# Mutating a nanobody against citrate lyase acyl carrier protein

The target is the bacterial citrate lyase acyl carrier protein, the small carrier subunit of the enzyme that cleaves citrate. The site is a helical face with neighbouring strands and loops, and the binder is a 113-residue nanobody.

Target sequence: MELKVAAVAGTTDKNDIFISIEPSSQGIEISLKSKVMEQFGDNIRETIENTLKDMGISSAKIEAEDNGAVEVVIMSRVQTAVMRSAQSTKYIWK

Starting nanobody: QVQLQESGGGLVQAGGSLRLSCAASGNTSVLNNMGWYRQAPGKEREFVAAITSGGSTYYADSVKGRFTISRDNAKNTVYLQMNSLKPEDTAVYYCASLTDEYWGQGTQVTVSS

Co-folded model of the target and the binder:
Amino acid sequence: MELKVAAVAGTTDKNDIFISIEPSSQGIEISLKSKVMEQFGDNIRETIENTLKDMGISSAKIEAEDNGAVEVVIMSRVQTAVMRSAQSTKYIWK
Amino acid sequence: QVQLQESGGGLVQAGGSLRLSCAASGNTSVLNNMGWYRQAPGKEREFVAAITSGGSTYYADSVKGRFTISRDNAKNTVYLQMNSLKPEDTAVYYCASLTDEYWGQGTQVTVSS
Repeated sequence: MELKVAAVAGTTDKNDIFISIEPSSQGIEISLKSKVMEQFGDNIRETIENTLKDMGISSAKIEAEDNGAVEVVIMSRVQTAVMRSAQSTKYIWK
Repeated sequence: QVQLQESGGGLVQAGGSLRLSCAASGNTSVLNNMGWYRQAPGKEREFVAAITSGGSTYYADSVKGRFTISRDNAKNTVYLQMNSLKPEDTAVYYCASLTDEYWGQGTQVTVSS
């Protein structure tokens, strides 16, 4: 899957994560803000990275603002941002 | 546009059970990751459960072991089986499409002691 344009998903509301993604040629770069950074920052970063790799994305620039999202919400927002950036409207997650 | 219709809410005594349904309709070609949230009066909305399109399930700690999320992709429907209900489970329950970022209208669940 190839990223084509910058895109966003999610919100900055409580229990959500806001994801901004854009195409990159320099591997996966993640800038994370989180209200639970010290306790869960590595886990959030890993979830974003794993979701990108599972979707076949090896290079992207991600900005994320987490307000206590659970793992499945983080996965879902990353998936949506990728689909929007790739200009794809369909994806079945396995 | 995706439309989500919740049903199955109501009044139940503590220790009882309810099954919520969420039927998806409209211009959707695939149900993706779906979830249930709830909001009690004067409280913030909280995550309850989610199920991926592939069937993996996730639960809030407060409902784990009592609630079960499942899906029937042929019917475009997601279910929340709620057992061993407690008064603190009283809330409006919302179905959500996590990947389409869309919410249902909600169904009231009231658990009396």

Nothing here comes from experiment: the structures and binding effects are all computed. Numbering is sequential along each chain, not an antibody scheme. Each candidate is built on the baseline, the best design so far, and every mutation is in the binder.

## p.Gly54Asn

Gly54, in CDR2, only grazes the target's Trp93. When it comes to p.Gly54Asn, predicted binding gets better, and this candidate becomes the baseline. Asn54 has no lasting target contact, though the binder's Leu31 now rests against the target's Gln79. Any benefit is probably indirect, perhaps through loop shape.

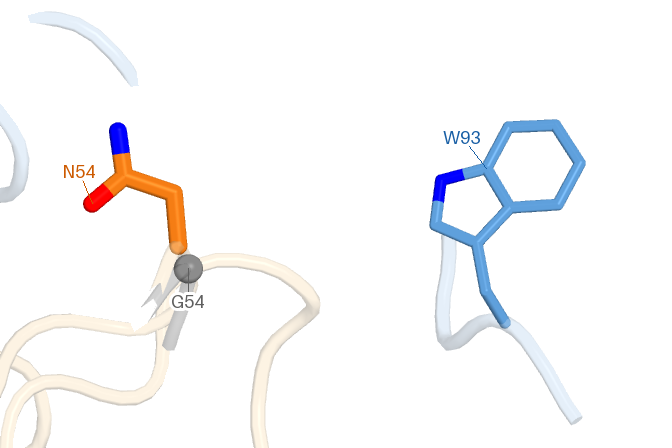
p.Gly54Asn near the target's Trp93, with the old side chain gray, the new one orange and target residues blue. Each close-up shows one of several predicted models, with close polar atoms joined by dashes; only those that persist from model to model count as bonds in the text.

## p.Tyr58Phe and p.Leu98Val

Tyr58 in CDR2 lies against the target's Val72, while the backbone of Leu98 in CDR3 hydrogen-bonds to the target's Arg77. With both mutations, the predicted hold loosens sharply, and the baseline stays. No reliable pose emerges, so the missing hydroxyl and the shorter, β-branched side chain can't be judged separately.

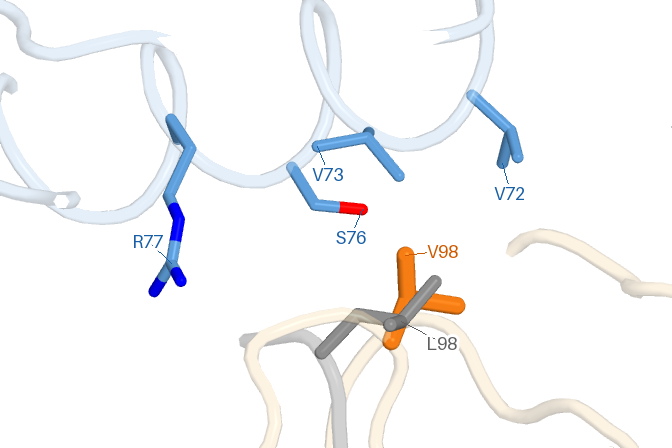
p.Leu98Val beside the target's Val72, Val73, Ser76 and Arg77.

## p.Leu98Gly

Here Leu98, with its backbone bond to the target's Arg77, changes alone. Following p.Leu98Gly, the complex is predicted to be less stable, so leucine stays. The binder sits differently, with Gly98 just brushing the target's Arg84. Glycine can make the same backbone bond, so leucine's side chain may help position the loop.

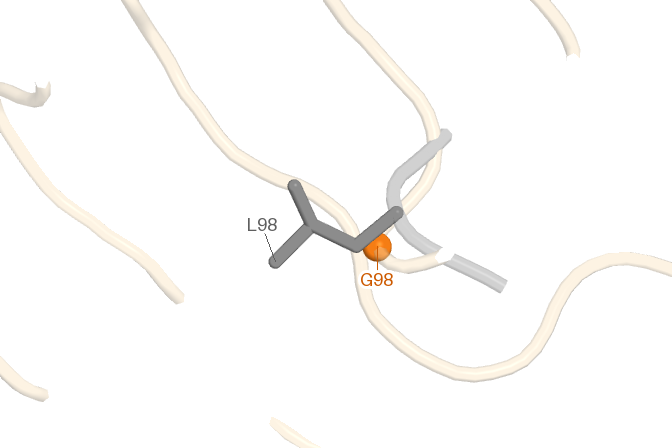
p.Leu98Gly, with the old binder laid onto the new pose and no target residue near enough to draw.

## p.Ala50Glu

Ala50 in CDR2 sits against the target's Val72. p.Ala50Glu yields a binder predicted to grip far less firmly than the baseline, and it is dropped. Its placement is uncertain, but a long, charged side chain likely fits poorly where a methyl group met a hydrophobic surface.

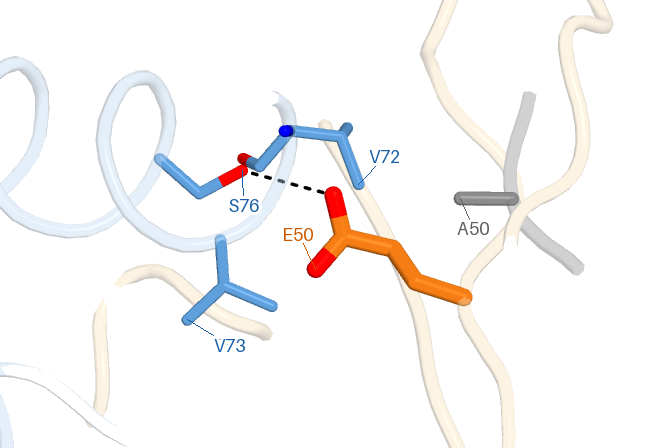
p.Ala50Glu beside the target's Val72, Val73 and Ser76.

## p.Tyr58Ala

This candidate removes the Tyr58 ring that covers the target's Val72. As for p.Tyr58Ala, predicted binding ends up much worse, and tyrosine remains. There is no trustworthy pose to inspect, though alanine presumably can't replace the ring's broad packing surface.

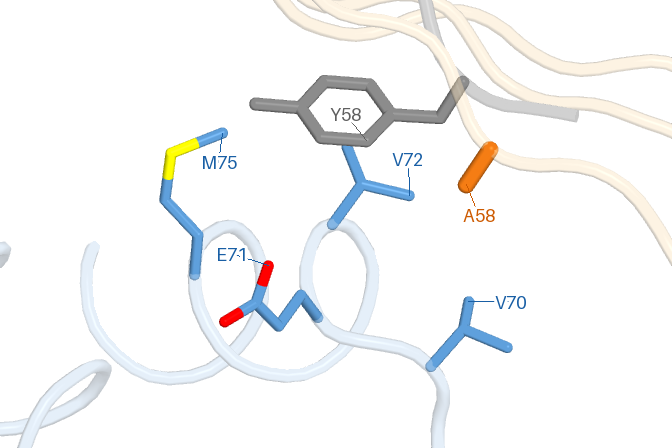
p.Tyr58Ala with the target's Val70, Glu71, Val72 and Met75.

## p.Thr52Phe

Thr52 in CDR2 lightly touches the target's Val72. When it comes to p.Thr52Phe, predicted binding gets far worse, so the baseline holds. The binder finds no convincing placement. Phenylalanine would suit valine chemically, but there may be no room for a ring.

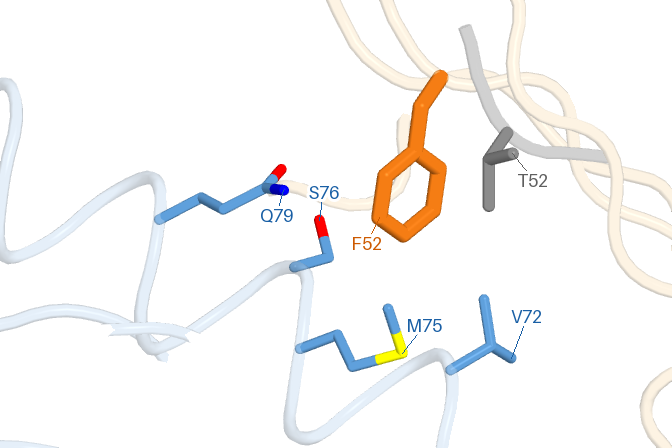
p.Thr52Phe near the target's Val72, Met75, Ser76 and Gln79.

## p.Thr99Ile

Thr99 in CDR3 packs against the target's Ser76 and makes a backbone hydrogen bond to its Thr80. With p.Thr99Ile, the predicted hold tightens, giving a new baseline that also carries Asn54.

Ile99 keeps both interactions and reaches the target's Tyr91 and Trp93. Isoleucine retains threonine's β-branching while adding hydrophobic surface, which plausibly suits those rings.

The framework may contribute too. The binder's Glu46 gains a salt bridge to the target's Lys14, and Phe47 gains packing and a backbone hydrogen bond with the target's Asn15. Meanwhile, the binder's Leu31 and Phe47 leave the target's Gln79 and Val72, respectively.

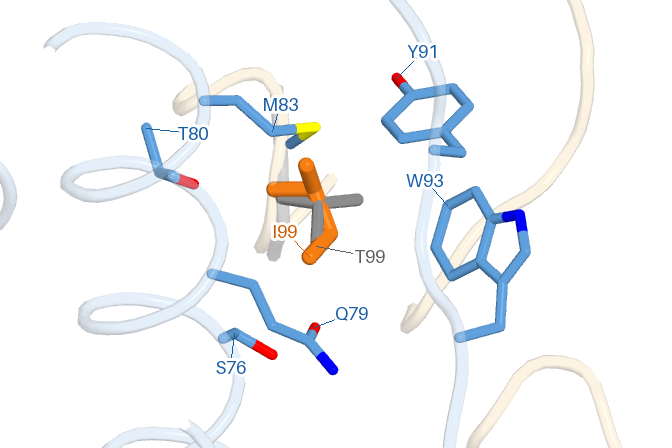
p.Thr99Ile among the target's Ser76, Gln79, Thr80, Met83, Tyr91 and Trp93.

## p.Asn33Gln

Asn33 in CDR1 touches the target's Val72 and hydrogen-bonds to its Ser76. Following p.Asn33Gln, the modelled complex is much less stable, and asparagine stays. The pose is unreliable, but the amide is unchanged, so the extra methylene probably upsets a close fit.

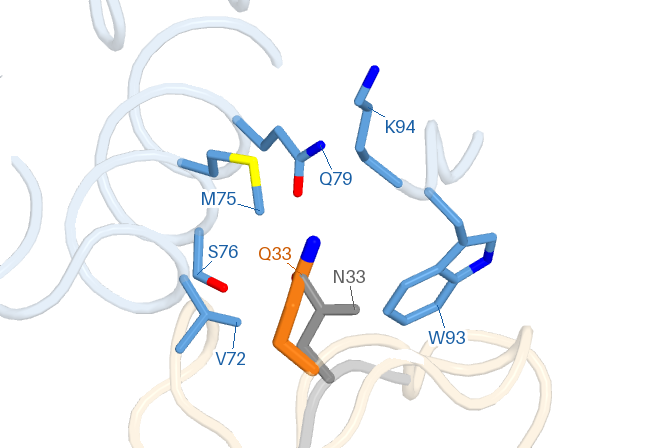
p.Asn33Gln laid onto the earlier pose, near the target's Val72, Ser76, Gln79 and Trp93.

## p.Asn32Asp and p.Asn33Val

In CDR1, Asn32 has no persistent target contact in this baseline, while Asn33 engages the target's Val72 and Ser76. The pair yields a binder expected to grip less firmly, and neither mutation is kept.

Asp32 skims the target's Tyr91 and Trp93, and Val33 settles against Trp93. The binder's Tyr37 gains a hydrogen bond to the target's Arg77, and its Arg45 a salt bridge to the target's Asp13. Losing the Ser76 bond may outweigh these gains, though Asp32 could also be responsible.

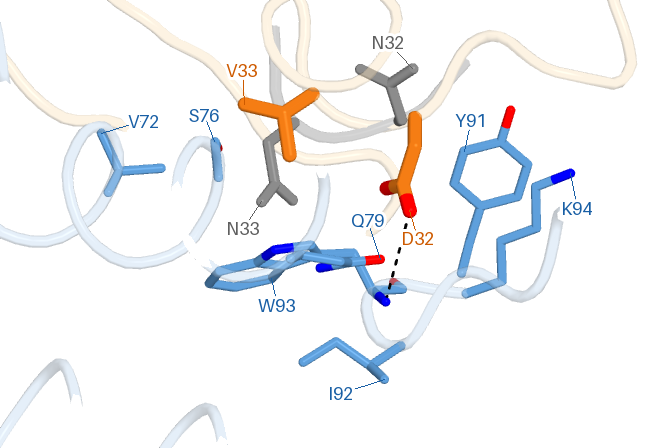
p.Asn32Asp and p.Asn33Val near the target's Val72, Ser76, Tyr91 and Trp93.

## p.Leu31Ser and p.Thr52Ser

Leu31 in CDR1 has no stable target contact at this point, and Thr52 grazes the target's Val72. As for these two serines, the binder ends up with better predicted binding, and both join Asn54 and Ile99 in the baseline.

Ser31 stays clear of the target and Ser52 still only grazes Val72, but the binder's Leu98 now packs against that valine. Smaller side chains may let the loops settle closer, though neither mutation can be credited alone.

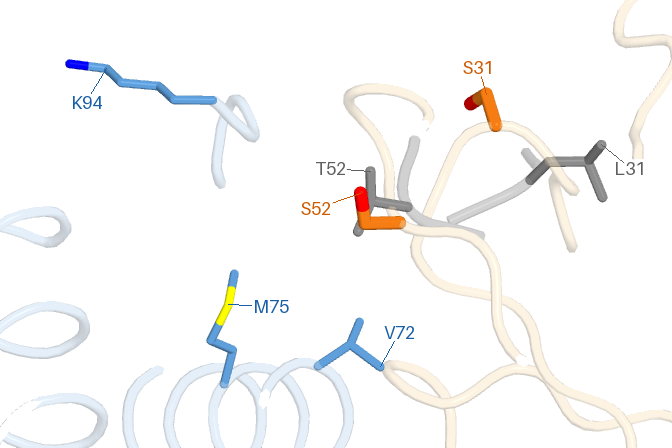
p.Leu31Ser and p.Thr52Ser with the target's Val72, Met75 and Lys94.

## p.Asn32Gly and p.Glu101Gln

In the current baseline, Asn32 rests on the target's Trp93. Glu101 in CDR3 forms a salt bridge with the target's Arg84 and a hydrogen bond to its Gly10 backbone. When it comes to this pair, predicted binding gets much worse, and both are discarded.

Gly32 hardly reaches Trp93, and Gln101 only brushes the target's Ala9, Gly10, Arg77, Thr80 and Arg84. The binder's Glu44 also loses its packing on the target's Lys14. Removing the charge is a plausible cause, but the glycine confounds the comparison.

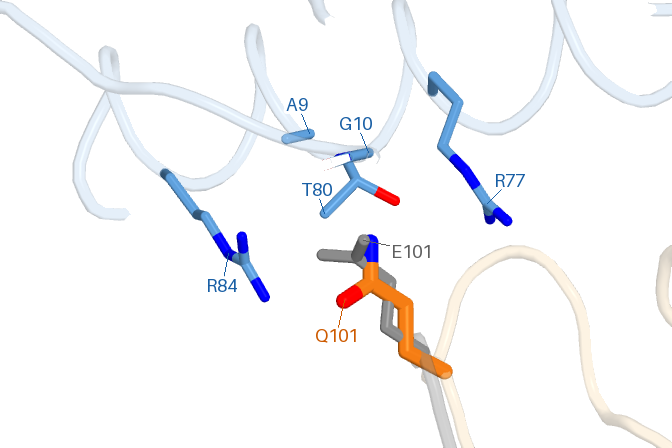
p.Glu101Gln among the target's Ala9, Gly10, Arg77, Thr80 and Arg84.

## p.Leu98Gly and p.Glu101Leu

Leu98 contacts the target's Val72 and Arg77, and Glu101 bonds to its Gly10 and Arg84. With both replaced, the predicted hold loosens greatly, leaving the baseline in place. No dependable pose appears. Gly98 was already unfavourable alone in an earlier prediction, and losing the salt bridge may compound that.

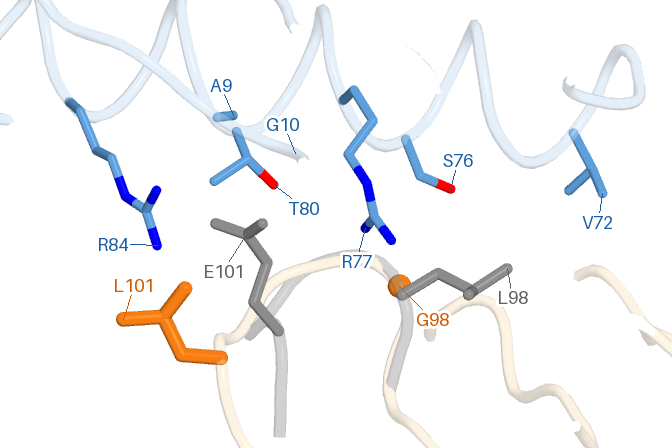
p.Leu98Gly and p.Glu101Leu laid onto the earlier pose, near the target's Gly10, Val72, Arg77 and Arg84.

## p.Glu101His

This time Glu101, partner of the target's Gly10 and Arg84, changes alone. Following p.Glu101His, the computed complex is far less stable, so glutamate stays.

His101 packs against the target's Gly10 and Arg77 but makes neither polar bond, and the binder's Asn32 and Ile99 lose the target's Trp93. This suggests that the arginine-rich patch needs a negative charge, which may also steady the rest of the interface.

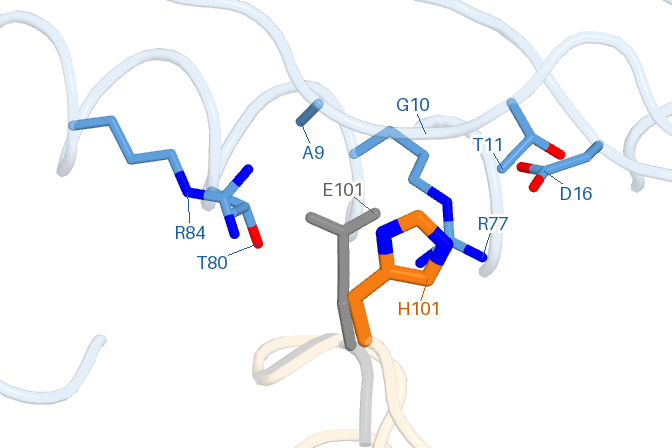
p.Glu101His near the target's Gly10, Asp16, Arg77 and Arg84.

## p.Asn32Asp

Asn32 lies against the target's Trp93. On its own, p.Asn32Asp yields a binder predicted to grip less firmly than the baseline, and it is set aside. Asp32 makes no sustained contact, and the binder's Ile99 loses Trp93 too. The shape barely changes, so negative charge beside the aromatic ring is the likely problem.

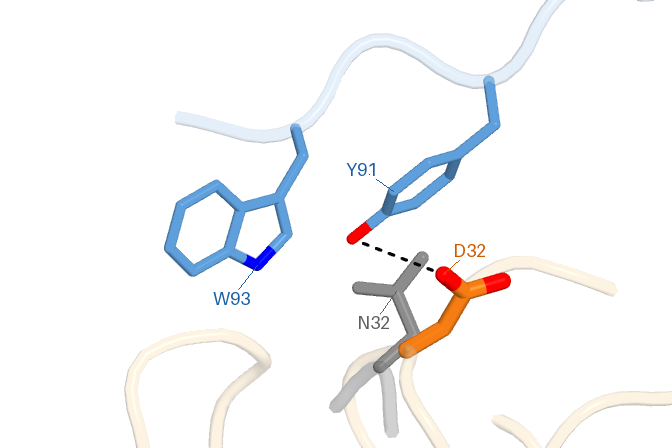
p.Asn32Asp with the target's Tyr91 and Trp93.

## p.Ser52Val and p.Glu101Leu

Ser52 just reaches the target's Val72, while Glu101 holds its Gly10 and Arg84. As for this combination, predicted binding ends up far worse, and the baseline stands.

The pose shifts, with Val52 skimming the target's Val72 and Met75, and Leu101 lying against its Arg77. The binder's Glu44 replaces Glu46 in the salt bridge to the target's Lys14. Its Phe47 regains Val72, while Asn33 leaves that valine and bonds to the target's Gln79. The missing carboxylate probably matters, though added bulk at position 52 may contribute.

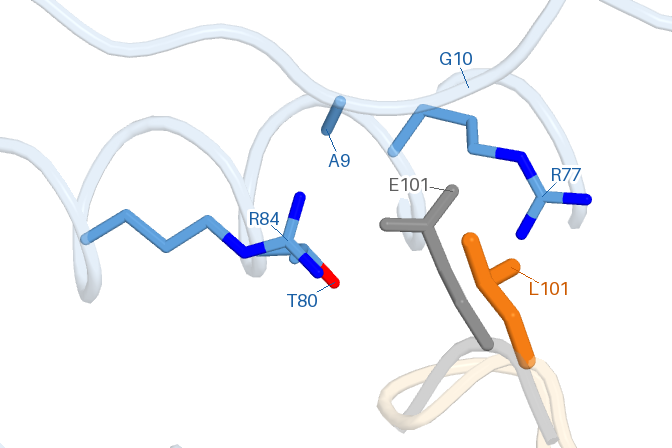
p.Glu101Leu among the target's Ala9, Gly10, Arg77, Thr80 and Arg84.

## p.Leu98His and p.Glu101Ser

These mutations replace Leu98, which meets the target's Val72 and Arg77, and Glu101, which meets its Gly10 and Arg84. When it comes to this candidate, predicted binding gets much worse, and neither is kept. Without a credible pose, I can only infer that losing hydrophobic packing, charge pairing or both is costly.

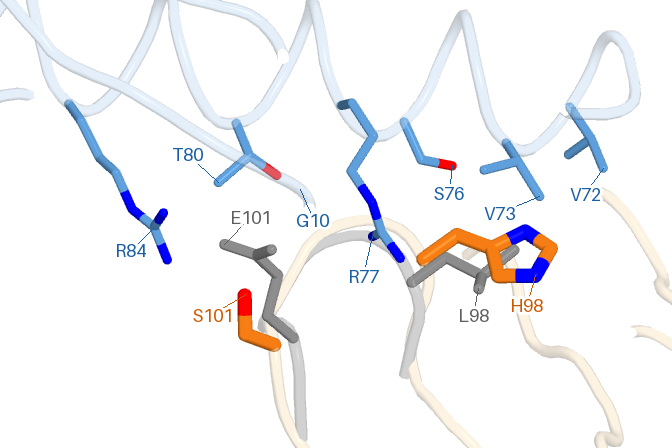
p.Leu98His and p.Glu101Ser laid onto the earlier pose, near the target's Gly10, Val72, Arg77 and Arg84.

## What the target wants from a binder

The best design overall carries p.Leu31Ser, p.Thr52Ser, p.Gly54Asn and p.Thr99Ile. It is predicted to bind far better than the starting nanobody, with a confidently modelled interface.

Final nanobody: QVQLQESGGGLVQAGGSLRLSCAASGNTSVSNNMGWYRQAPGKEREFVAAISSNGSTYYADSVKGRFTISRDNAKNTVYLQMNSLKPEDTAVYYCASLIDEYWGQGTQVTVSS

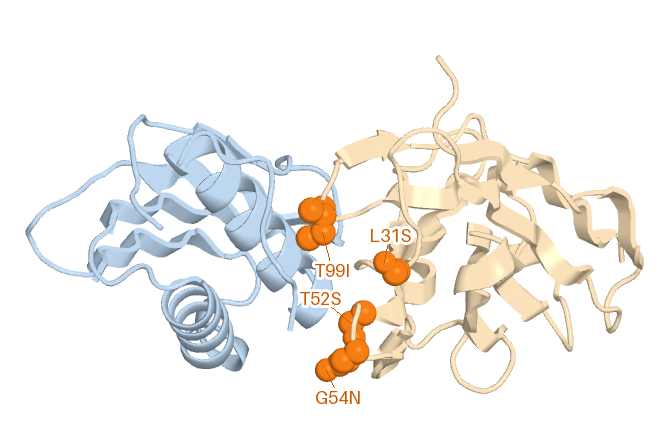
The final complex, with the target pale blue, the binder pale orange and the mutated side chains as orange spheres.

The predictions favor close hydrophobic packing around the target's Val72, supplied by the binder's Tyr58 and Leu98, with small residues at binder positions 50 and 52. They favor hydrophobic Ile99 against the target's Ser76, Gln79 and Trp93, with neutral Asn32 also on that tryptophan.

On the polar side, they favor Glu101 for the target's Arg84 and Gly10, and the short amide of Asn33 for its Ser76. The backbones of Leu98 and Ile99 bond to the target's Arg77 and Thr80. Framework residues Glu44, Glu46 and Phe47 cover the target's Lys14, Asn15 and Val70, though no candidate mutates them.

The binder changes to avoid, by these predictions, are negative charge at 32 or 50, a longer amide at 33, a bulky ring at 52, stripping the side chain at 58 or 98, and losing the carboxylate at 101.